Researcher: The binder covers a helical face and a neighbouring strand on the TonB C-terminal domain-containing protein from Lysobacter.

The target: MKTLLLCSTLLACNAAIAAPDFDARITAAKAAVATRPGFIYDTAMVPAIHHALVPCVPKGNDPARGGDFVLVADVDRSGRASNIDVRPASPLARCFARTFAALTLRPPPLVPGQARYPVVVEMLTKP

The starting minibinder, 65 residues long: GKKLIYRIKKKPVPLTKEDFEEIKRIIKEDFKRLGYDVSNYDVTFHLDKNGNVYEVISNLDEVEQ

Co-folded model of the target and the binder:
């Protein structure tokens, strides 16, 4: 019976409002990156991010959909991503979310008792 | 053509020269494992006035399969 979880969810969901889970996840991921192991892990993710993005960008074309997006995800001990969300959900961002979900990343620097590591990817377009 | 830039604005984290070399080695190793040609690749680190990294930039045009 998961009654305790429901009660906790109700308290957390009382909507004082408008603070979406997305921003809280960005904050958590940036805190993780502010440590030395987290900084190294995040910076070393470049090849995986590049690999996931390549099939989403036609050769020689602007991604067309204007650019910038932010992805958040949780990465488990085996390097698999879950709970993936993107904002704004442009065609490029949705494609990247799918290809990112298919990656096996390096194991994240989990601390004892932590099952999932928060990740943020901030993607910018430039001419 | 246009390029996509992966960027994290971070609280500065001091890294040693050995840390930068390890990051470069990991990135080149992983690109190579994924089948990319990395002979022209380099990672751009943006440093503050104290030498702490606050931004890392890579672009798609520098890495080919």
């Amino acid at each position: 019976m998961k009654t305790l979880l429901l009660c906790s969810t109700l308290l957390a969901c009382n909507a004082a409002i408008a603070a979406p889970d997305f921003d809280a996840r960005i904050t958590a991921a940036k805190a993780a990156v502010a440590t030395r192991p987290g900084f190294i892990y995040d910076t070393a993710m470049v090849p995986a991010i590049h690999h996931a993005l390549v099939p989403c960008v036609p050769k020689g074309n602007d991604p067309a959909r204007g650019g910038d997006f932010v992805l958040v995800a949780d990465v488990d001990r085996s390097g698999r991503a879950s709970n993936i969300d993107v904002r704004p959900a442009s065609p490029l961002a949705r494609c990247f979310a799918r290809t990112f979900a298919a990656l096996t990343l390096r194991p994240p620097p989990l601390v004892p008792g932590q099952a999932r590591y928060p990740v943020v990817v901030e993607m910018l377009t430039k001419p | 053509g246009k390029k996509l830039i992966y960027r994290i604005k971070k609280k500065p984290v001091p890294l040693t020269k050995e840390d930068f070399e390890e990051i470069k080695r990991i990135i080149k190793e992983d690109f190579k494992r994924l089948g990319y040609d990395v002979s022209n690749y380099d990672v751009t680190f943006h440093l503050d006035k104290n030498g702490n990294v606050y931004e890392v930039i890579s672009n798609l045009d520098e890495v080919e399969q």

Modeller: The binder's first strand pairs with the target's Glu122 to Lys126, while its loops and helix cover the target's Val33 to His51. All structures and binding effects here are computed, not measured. Swaps are in the binder; three-letter names mean target residues unless stated otherwise.

Researcher: The first trial takes isoleucine 23 to leucine and valine 63 to tyrosine. The isoleucine touches Ile40 and Thr43, the valine His50. What's the predicted outcome?

Modeller: No meaningful shift, so neither is kept. Both retain their partners, and leucine adds Ala44.

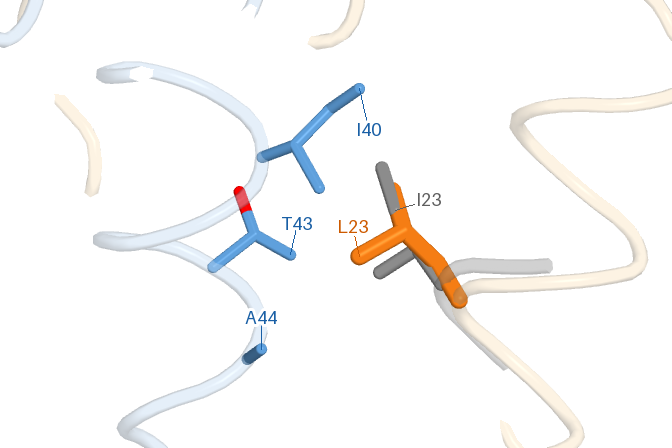
Isoleucine 23 to leucine near Ile40, Thr43 and Ala44, with the old side chain gray, the new orange and target residues blue. These views use one predicted model apiece and draw its polar contacts as dashes; only those that persist from model to model count as bonds in the text.

Researcher: Is weaker binding predicted for isoleucine 8 to phenylalanine with leucine 15 to arginine? They currently touch Asp42 and Phe39, respectively.

Modeller: Yes, weaker binding is predicted. Phenylalanine meets Val33 and Thr43, and arginine stays on Phe39. Backbone bonds to Leu124 and Lys126 disappear, possibly explaining the loss.

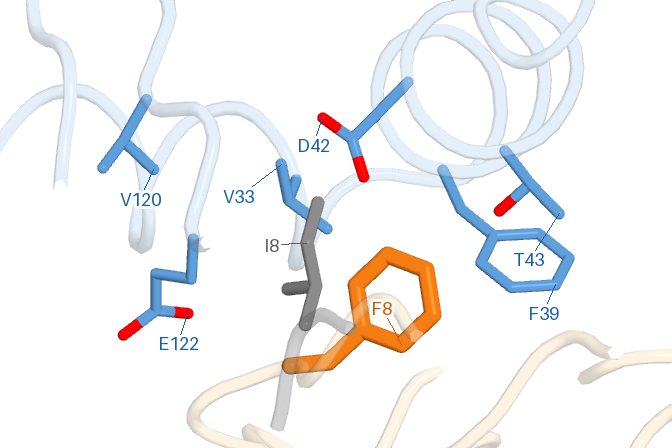
Isoleucine 8 to phenylalanine near Val33, Asp42 and Thr43.

Researcher: Would lysine 3 to arginine and leucine 4 to glycine hurt? The lysine's backbone bonds to Lys126; the leucine rests against Leu53, Leu92 and Thr125.

Modeller: No, no real effect is predicted. Both replacements only graze the target, and the contacts don't explain why that is tolerated.

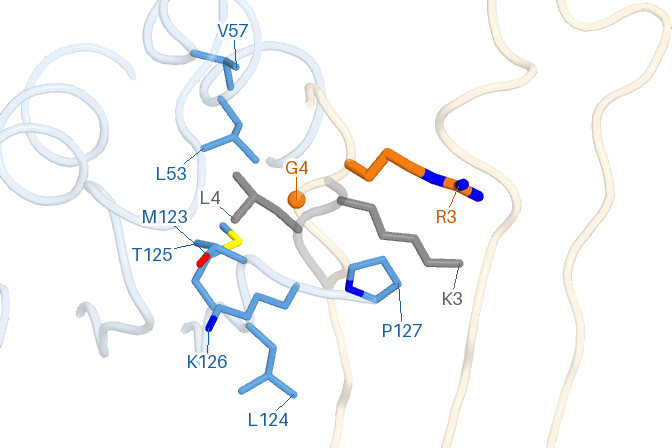
Leucine 4 to glycine and lysine 3 to arginine near Leu53, Thr125 and Lys126.

Researcher: Is isoleucine 8 to asparagine with tyrosine 36 to valine likely to be harmful? The isoleucine touches Asp42; the tyrosine lies against His50 and hydrogen-bonds to His51.

Modeller: Yes, it's expected to be harmful. Asparagine hydrogen-bonds to Asp42 and Val120's backbone, but valine reaches neither histidine, which may outweigh that gain.

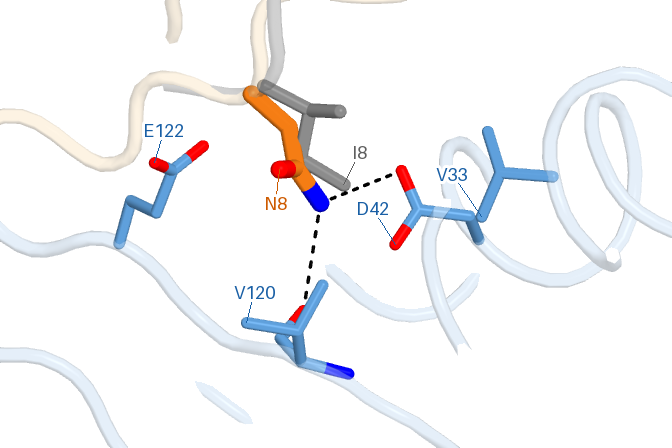
Isoleucine 8 to asparagine near Asp42 and Val120.

Researcher: Next come tyrosine 6 to isoleucine and isoleucine 23 to phenylalanine. The tyrosine bonds to Asp42 and contacts Val46, Ile49 and Val121; position 23 touches Ile40 and Thr43. Positive, negative or null?

Modeller: Negative, by prediction. Phenylalanine adds Phe39, but the new isoleucine moves to Leu53 and Met123, and the strand loses backbone bonds. That disruption may be the cost.

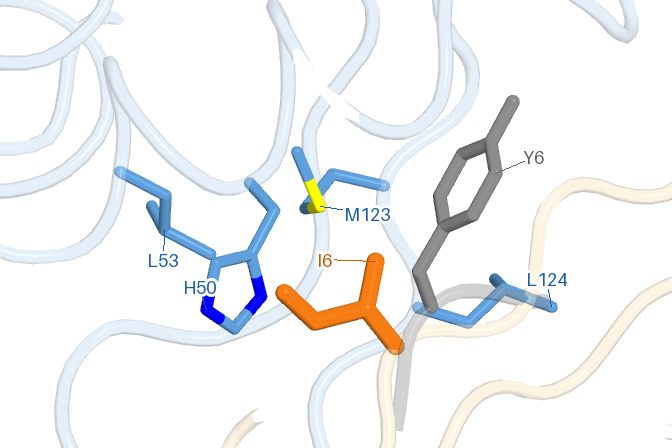
Tyrosine 6 to isoleucine near Leu53 and Met123, with the old binder laid onto the new pose.

Researcher: Is the binder predicted to hold on as well with isoleucine 5 to arginine and glutamine 65 to leucine? The isoleucine pairs with Leu124's backbone and touches Lys126; the glutamine has no steady partner.

Modeller: Yes, even better in the model, making this the best design so far. Arginine keeps the pairing despite Lys126's like charge. Leucine finds Val57, a plausible hydrophobic gain, though neither swap is isolated.

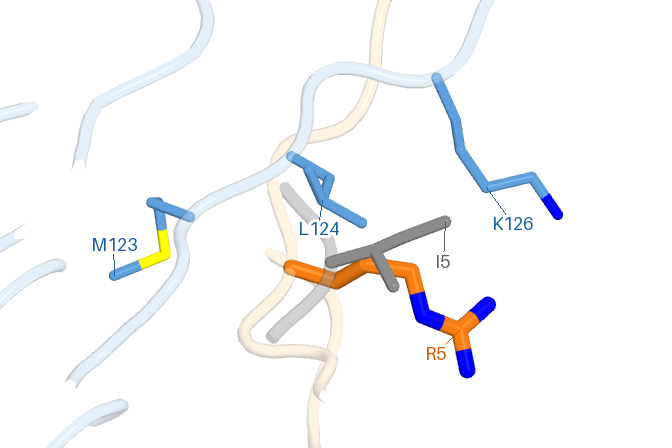
Isoleucine 5 to arginine near Leu124 and Lys126.

Researcher: What's the predicted outcome of isoleucine 26 to valine with leucine 65 to glutamine? The isoleucine spans Ala44 and Arg106; the leucine touches Val57.

Modeller: A reduction. The shorter valine loses Ala44 and glutamine leaves Val57. The loss fits a useful role for the leucine, without proving it.

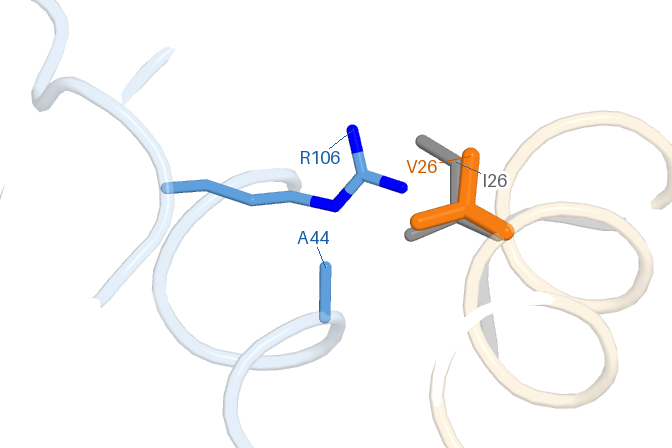
Isoleucine 26 to valine near Ala44 and Arg106.

Researcher: Take tyrosine 6 to methionine, isoleucine 8 to lysine and serine 58 to valine. The tyrosine bonds to Asp42 among nonpolar neighbours, the isoleucine now touches Glu122, and the serine grazes Val46. Is this variant expected to bind less well?

Modeller: Yes, weaker binding is expected. Methionine retains only Val46, valine still grazes it, and lysine forms a salt bridge with Asp42. A lost backbone bond to Lys126 may contribute.

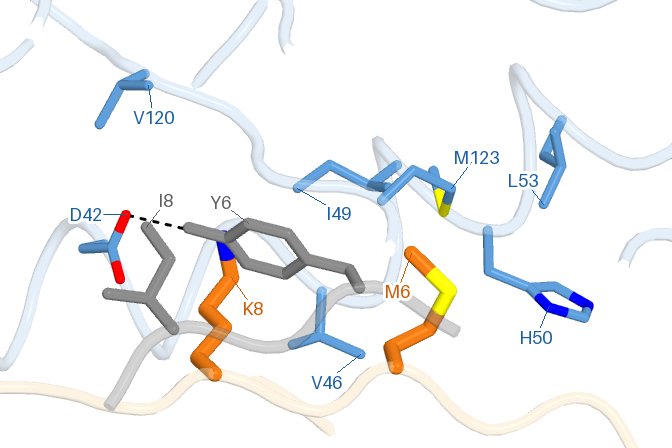
Tyrosine 6 to methionine and isoleucine 8 to lysine near Asp42 and Val46.

Researcher: Would isoleucine 26 to valine with leucine 34 to aspartate hurt? The isoleucine touches Ala44 and Arg106, the leucine Pro47 and His51.

Modeller: Yes, it's predicted to hurt. Valine loses Ala44, aspartate loses Pro47, and the binder's Tyr36 switches its hydrogen bond from His51 to His50. Trimming two helix contacts together may be too much.

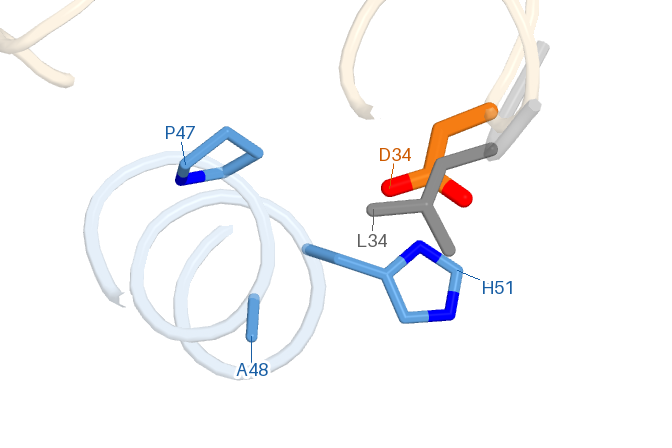
Leucine 34 to aspartate near Pro47 and His51.

Researcher: Is leucine 4 to methionine with tyrosine 6 to proline likely to be harmful? The leucine touches Leu53, Met123 and Thr125; the tyrosine Asp42, Val46, Ile49 and Val121.

Modeller: No, it's expected to be neutral. Proline touches Ile49 and Met123, while methionine extends to Phe69 and Leu92, perhaps compensating for the missing ring.

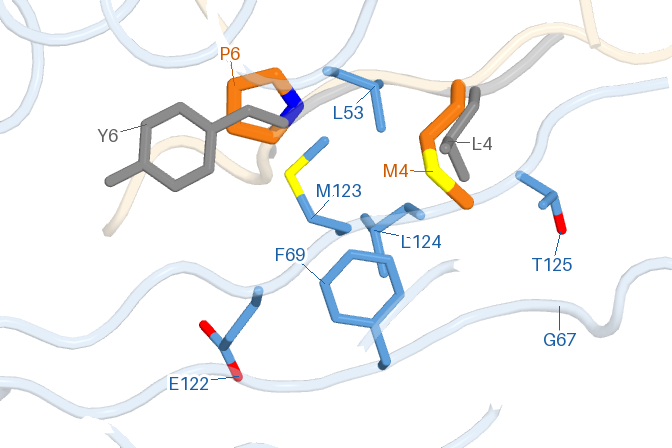
Leucine 4 to methionine and tyrosine 6 to proline near Leu53, Phe69 and Met123.

Researcher: Now leucine 15 to tyrosine, phenylalanine 31 to leucine and glutamate 62 to arginine. The leucine covers Phe39 and Ile40; the phenylalanine Val46, Pro47 and His50; the glutamate brushes His50 and Lys126. What is the computed effect on affinity?

Modeller: Strongly negative, by prediction. Tyrosine keeps only Phe39, leucine only Pro47, and arginine has no steady contact. Thinner packing along the target's helix is a plausible cause.

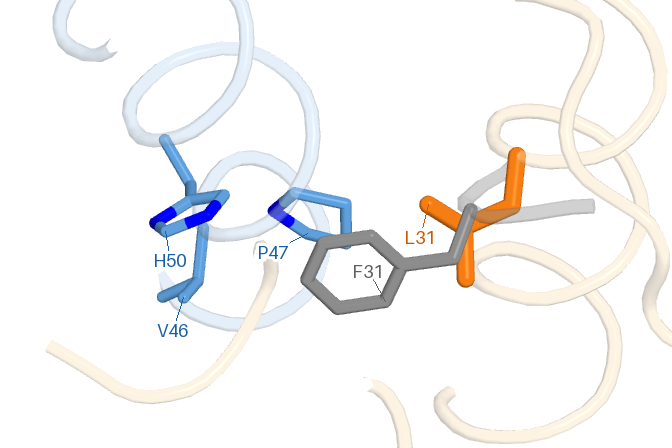
Phenylalanine 31 to leucine near Val46, Pro47 and His50.

Researcher: Is it expected to hold on as well with proline 14 to arginine and isoleucine 57 to threonine? The proline skims Arg36; the isoleucine has no steady partner.

Modeller: Yes, even better in the model, so this becomes the best design so far. Neither gains a contact, leaving the improvement unexplained.

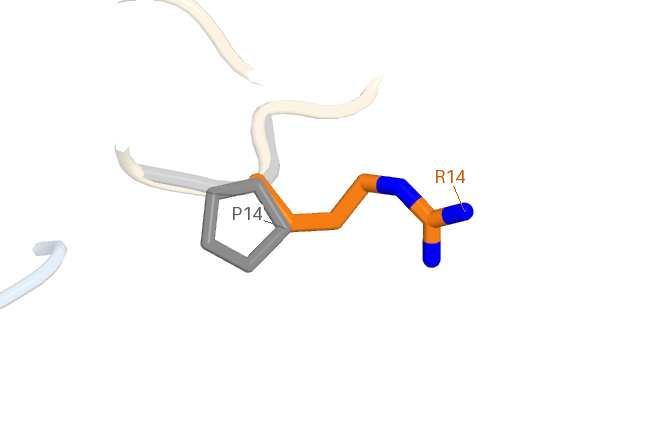
Proline 14 to arginine, with no target residue close enough to draw.

Researcher: Consider leucine 4 to arginine, arginine 5 to leucine and isoleucine 27 to valine. Position 4 touches Leu53 and Met123 through Thr125, position 5 pairs with Leu124, and position 27 meets Thr43 and Pro47. The predicted outcome?

Modeller: No meaningful shift. Valine keeps its partners, but the strand loses packing and backbone bonds, so those bonds alone cannot account for earlier losses.

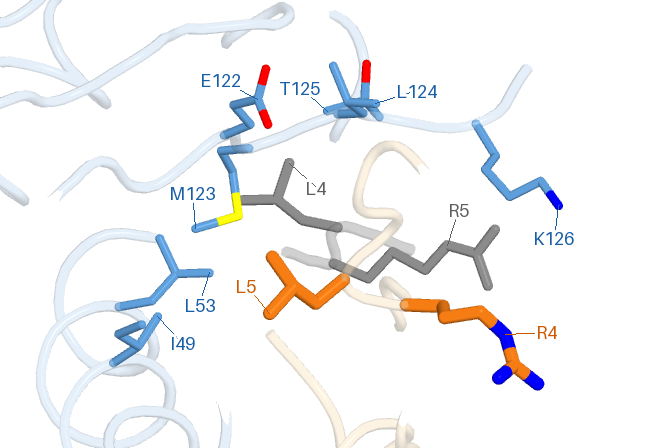
Arginine 5 to leucine and leucine 4 to arginine near Leu53, Met123 and Leu124.

Researcher: Is weaker binding expected from lysine 2 to asparagine, lysine 10 to leucine and glutamate 64 to arginine? Position 2 touches Pro63 and Thr125, position 10 lies on Val33 and Phe39 while bridging to Asp42, and position 64 grazes Val57.

Modeller: Yes, the variant is predicted to bind less well. Asparagine and arginine make only glancing contact. Leucine keeps the nonpolar partners but cannot form the salt bridge, a likely cost.

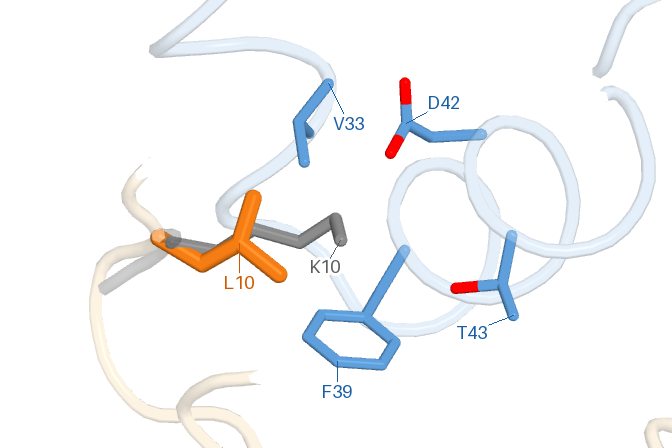
Lysine 10 to leucine near Val33, Phe39 and Asp42.

Researcher: Would isoleucine 8 to lysine, lysine 10 to valine and valine 53 to leucine hurt? They presently touch Glu122, the patch around Asp42, and Phe39, respectively.

Modeller: Yes, they're predicted to hurt badly. The Asp42 bridge moves to position 8, and valine keeps Val33 and Phe39. Leucine stays on Phe39, but the binder's Val56 loses it. The bridge's placement may matter, as may crowding.

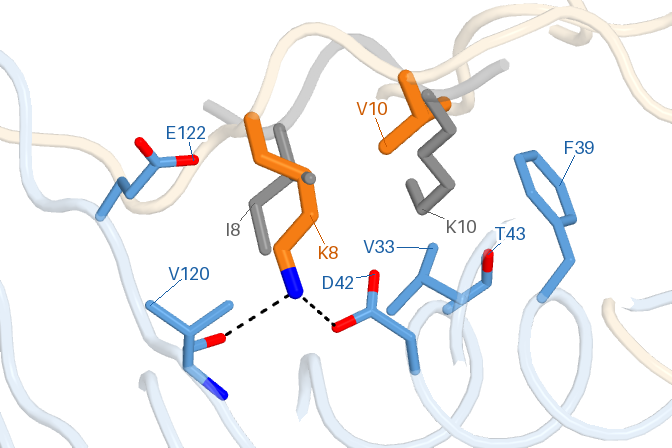
Isoleucine 8 to lysine and lysine 10 to valine near Val33, Phe39 and Asp42.

Researcher: Are leucine 4 to methionine, isoleucine 27 to leucine and leucine 34 to aspartate likely to be harmful together? Position 4 touches Leu53 and the target's strand, position 27 Thr43 and Pro47, and position 34 Pro47 and His51.

Modeller: No, they're expected to be beneficial; this becomes the best design so far. Leucine keeps its partners and aspartate retains only His51. Flexible methionine again reaches the hydrophobic Phe69 and Leu92, plausibly helping, though credit cannot be separated.

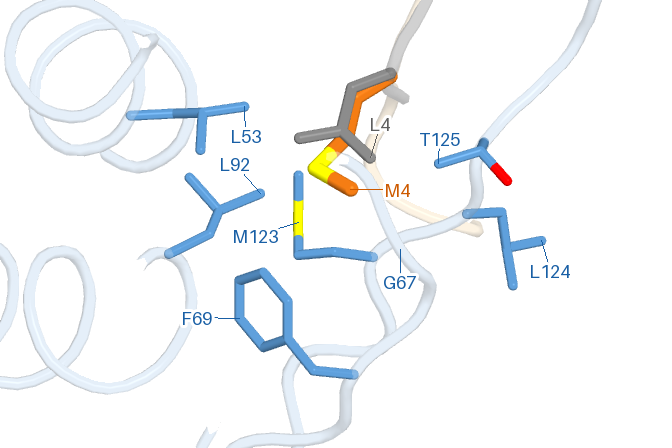
Leucine 4 to methionine near Leu53, Phe69 and Leu92.

Researcher: Is lysine 2 to leucine with glutamate 22 to tyrosine positive, negative or null? The lysine now just brushes Lys126; the glutamate has no steady partner.

Modeller: Null, by prediction. Leucine remains peripheral. Tyrosine gains Ile40, perhaps offset by the binder's Phe31 losing Val46.

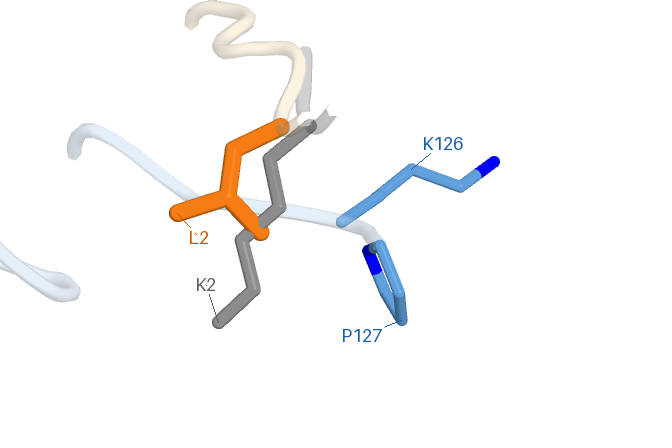
Lysine 2 to leucine near Lys126 and Pro127.

Researcher: Is it predicted to hold on as well with lysine 2 to leucine and isoleucine 26 to valine? The lysine brushes Lys126; the isoleucine spans Ala44 and Arg106.

Modeller: Yes, just as well in the model. Leucine touches Thr125 and valine again loses Ala44, so that contact appears dispensable here.

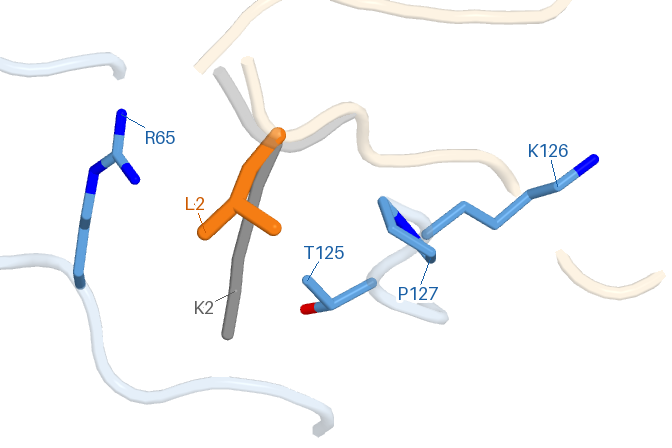
Lysine 2 to leucine near Thr125 and Lys126.

Researcher: Which design is best overall?

Modeller: The one from trial sixteen, predicted to bind far better than the start, with a confidently modelled interface. It carries the binder's new Met4, Arg5, Arg14, Leu27, Asp34, Thr57 and Leu65.

Its sequence: GKKMRYRIKKKPVRLTKEDFEEIKRILKEDFKRDGYDVSNYDVTFHLDKNGNVYEVTSNLDEVEL

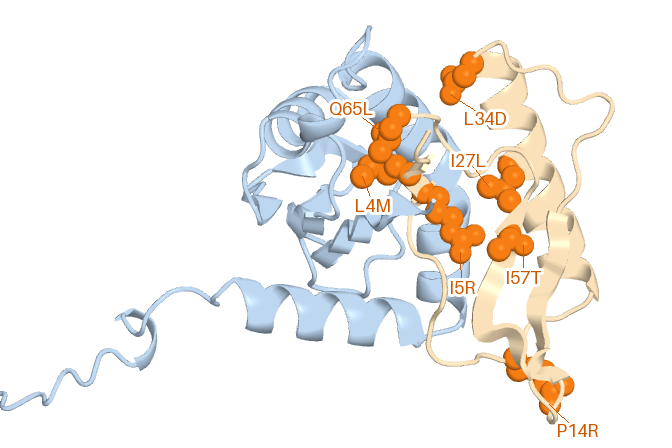
The final complex, target pale blue and binder pale orange, with changed side chains as orange spheres.

Researcher: What does this target want from a binder?

Modeller: The predictions favor a strand paired along Glu122 to Lys126, with methionine at binder position 4 reaching Phe69 and Leu92, and tyrosine at 6 bonding to Asp42. They favor lysine at 10 for Asp42, hydrophobic side chains at 15, 23, 27, 53 and 56 along Phe39 to Pro47, and aromatics at 31 and 36 against His50. Aspartates at 19 and 30 complement Arg36 and Arg106, though neither is varied.

They argue against removing the charge at 10, shrinking the rings at 31 or 36, or replacing the binder's Ile8 or Leu15. Since swaps always come in groups, those cautions remain inferences.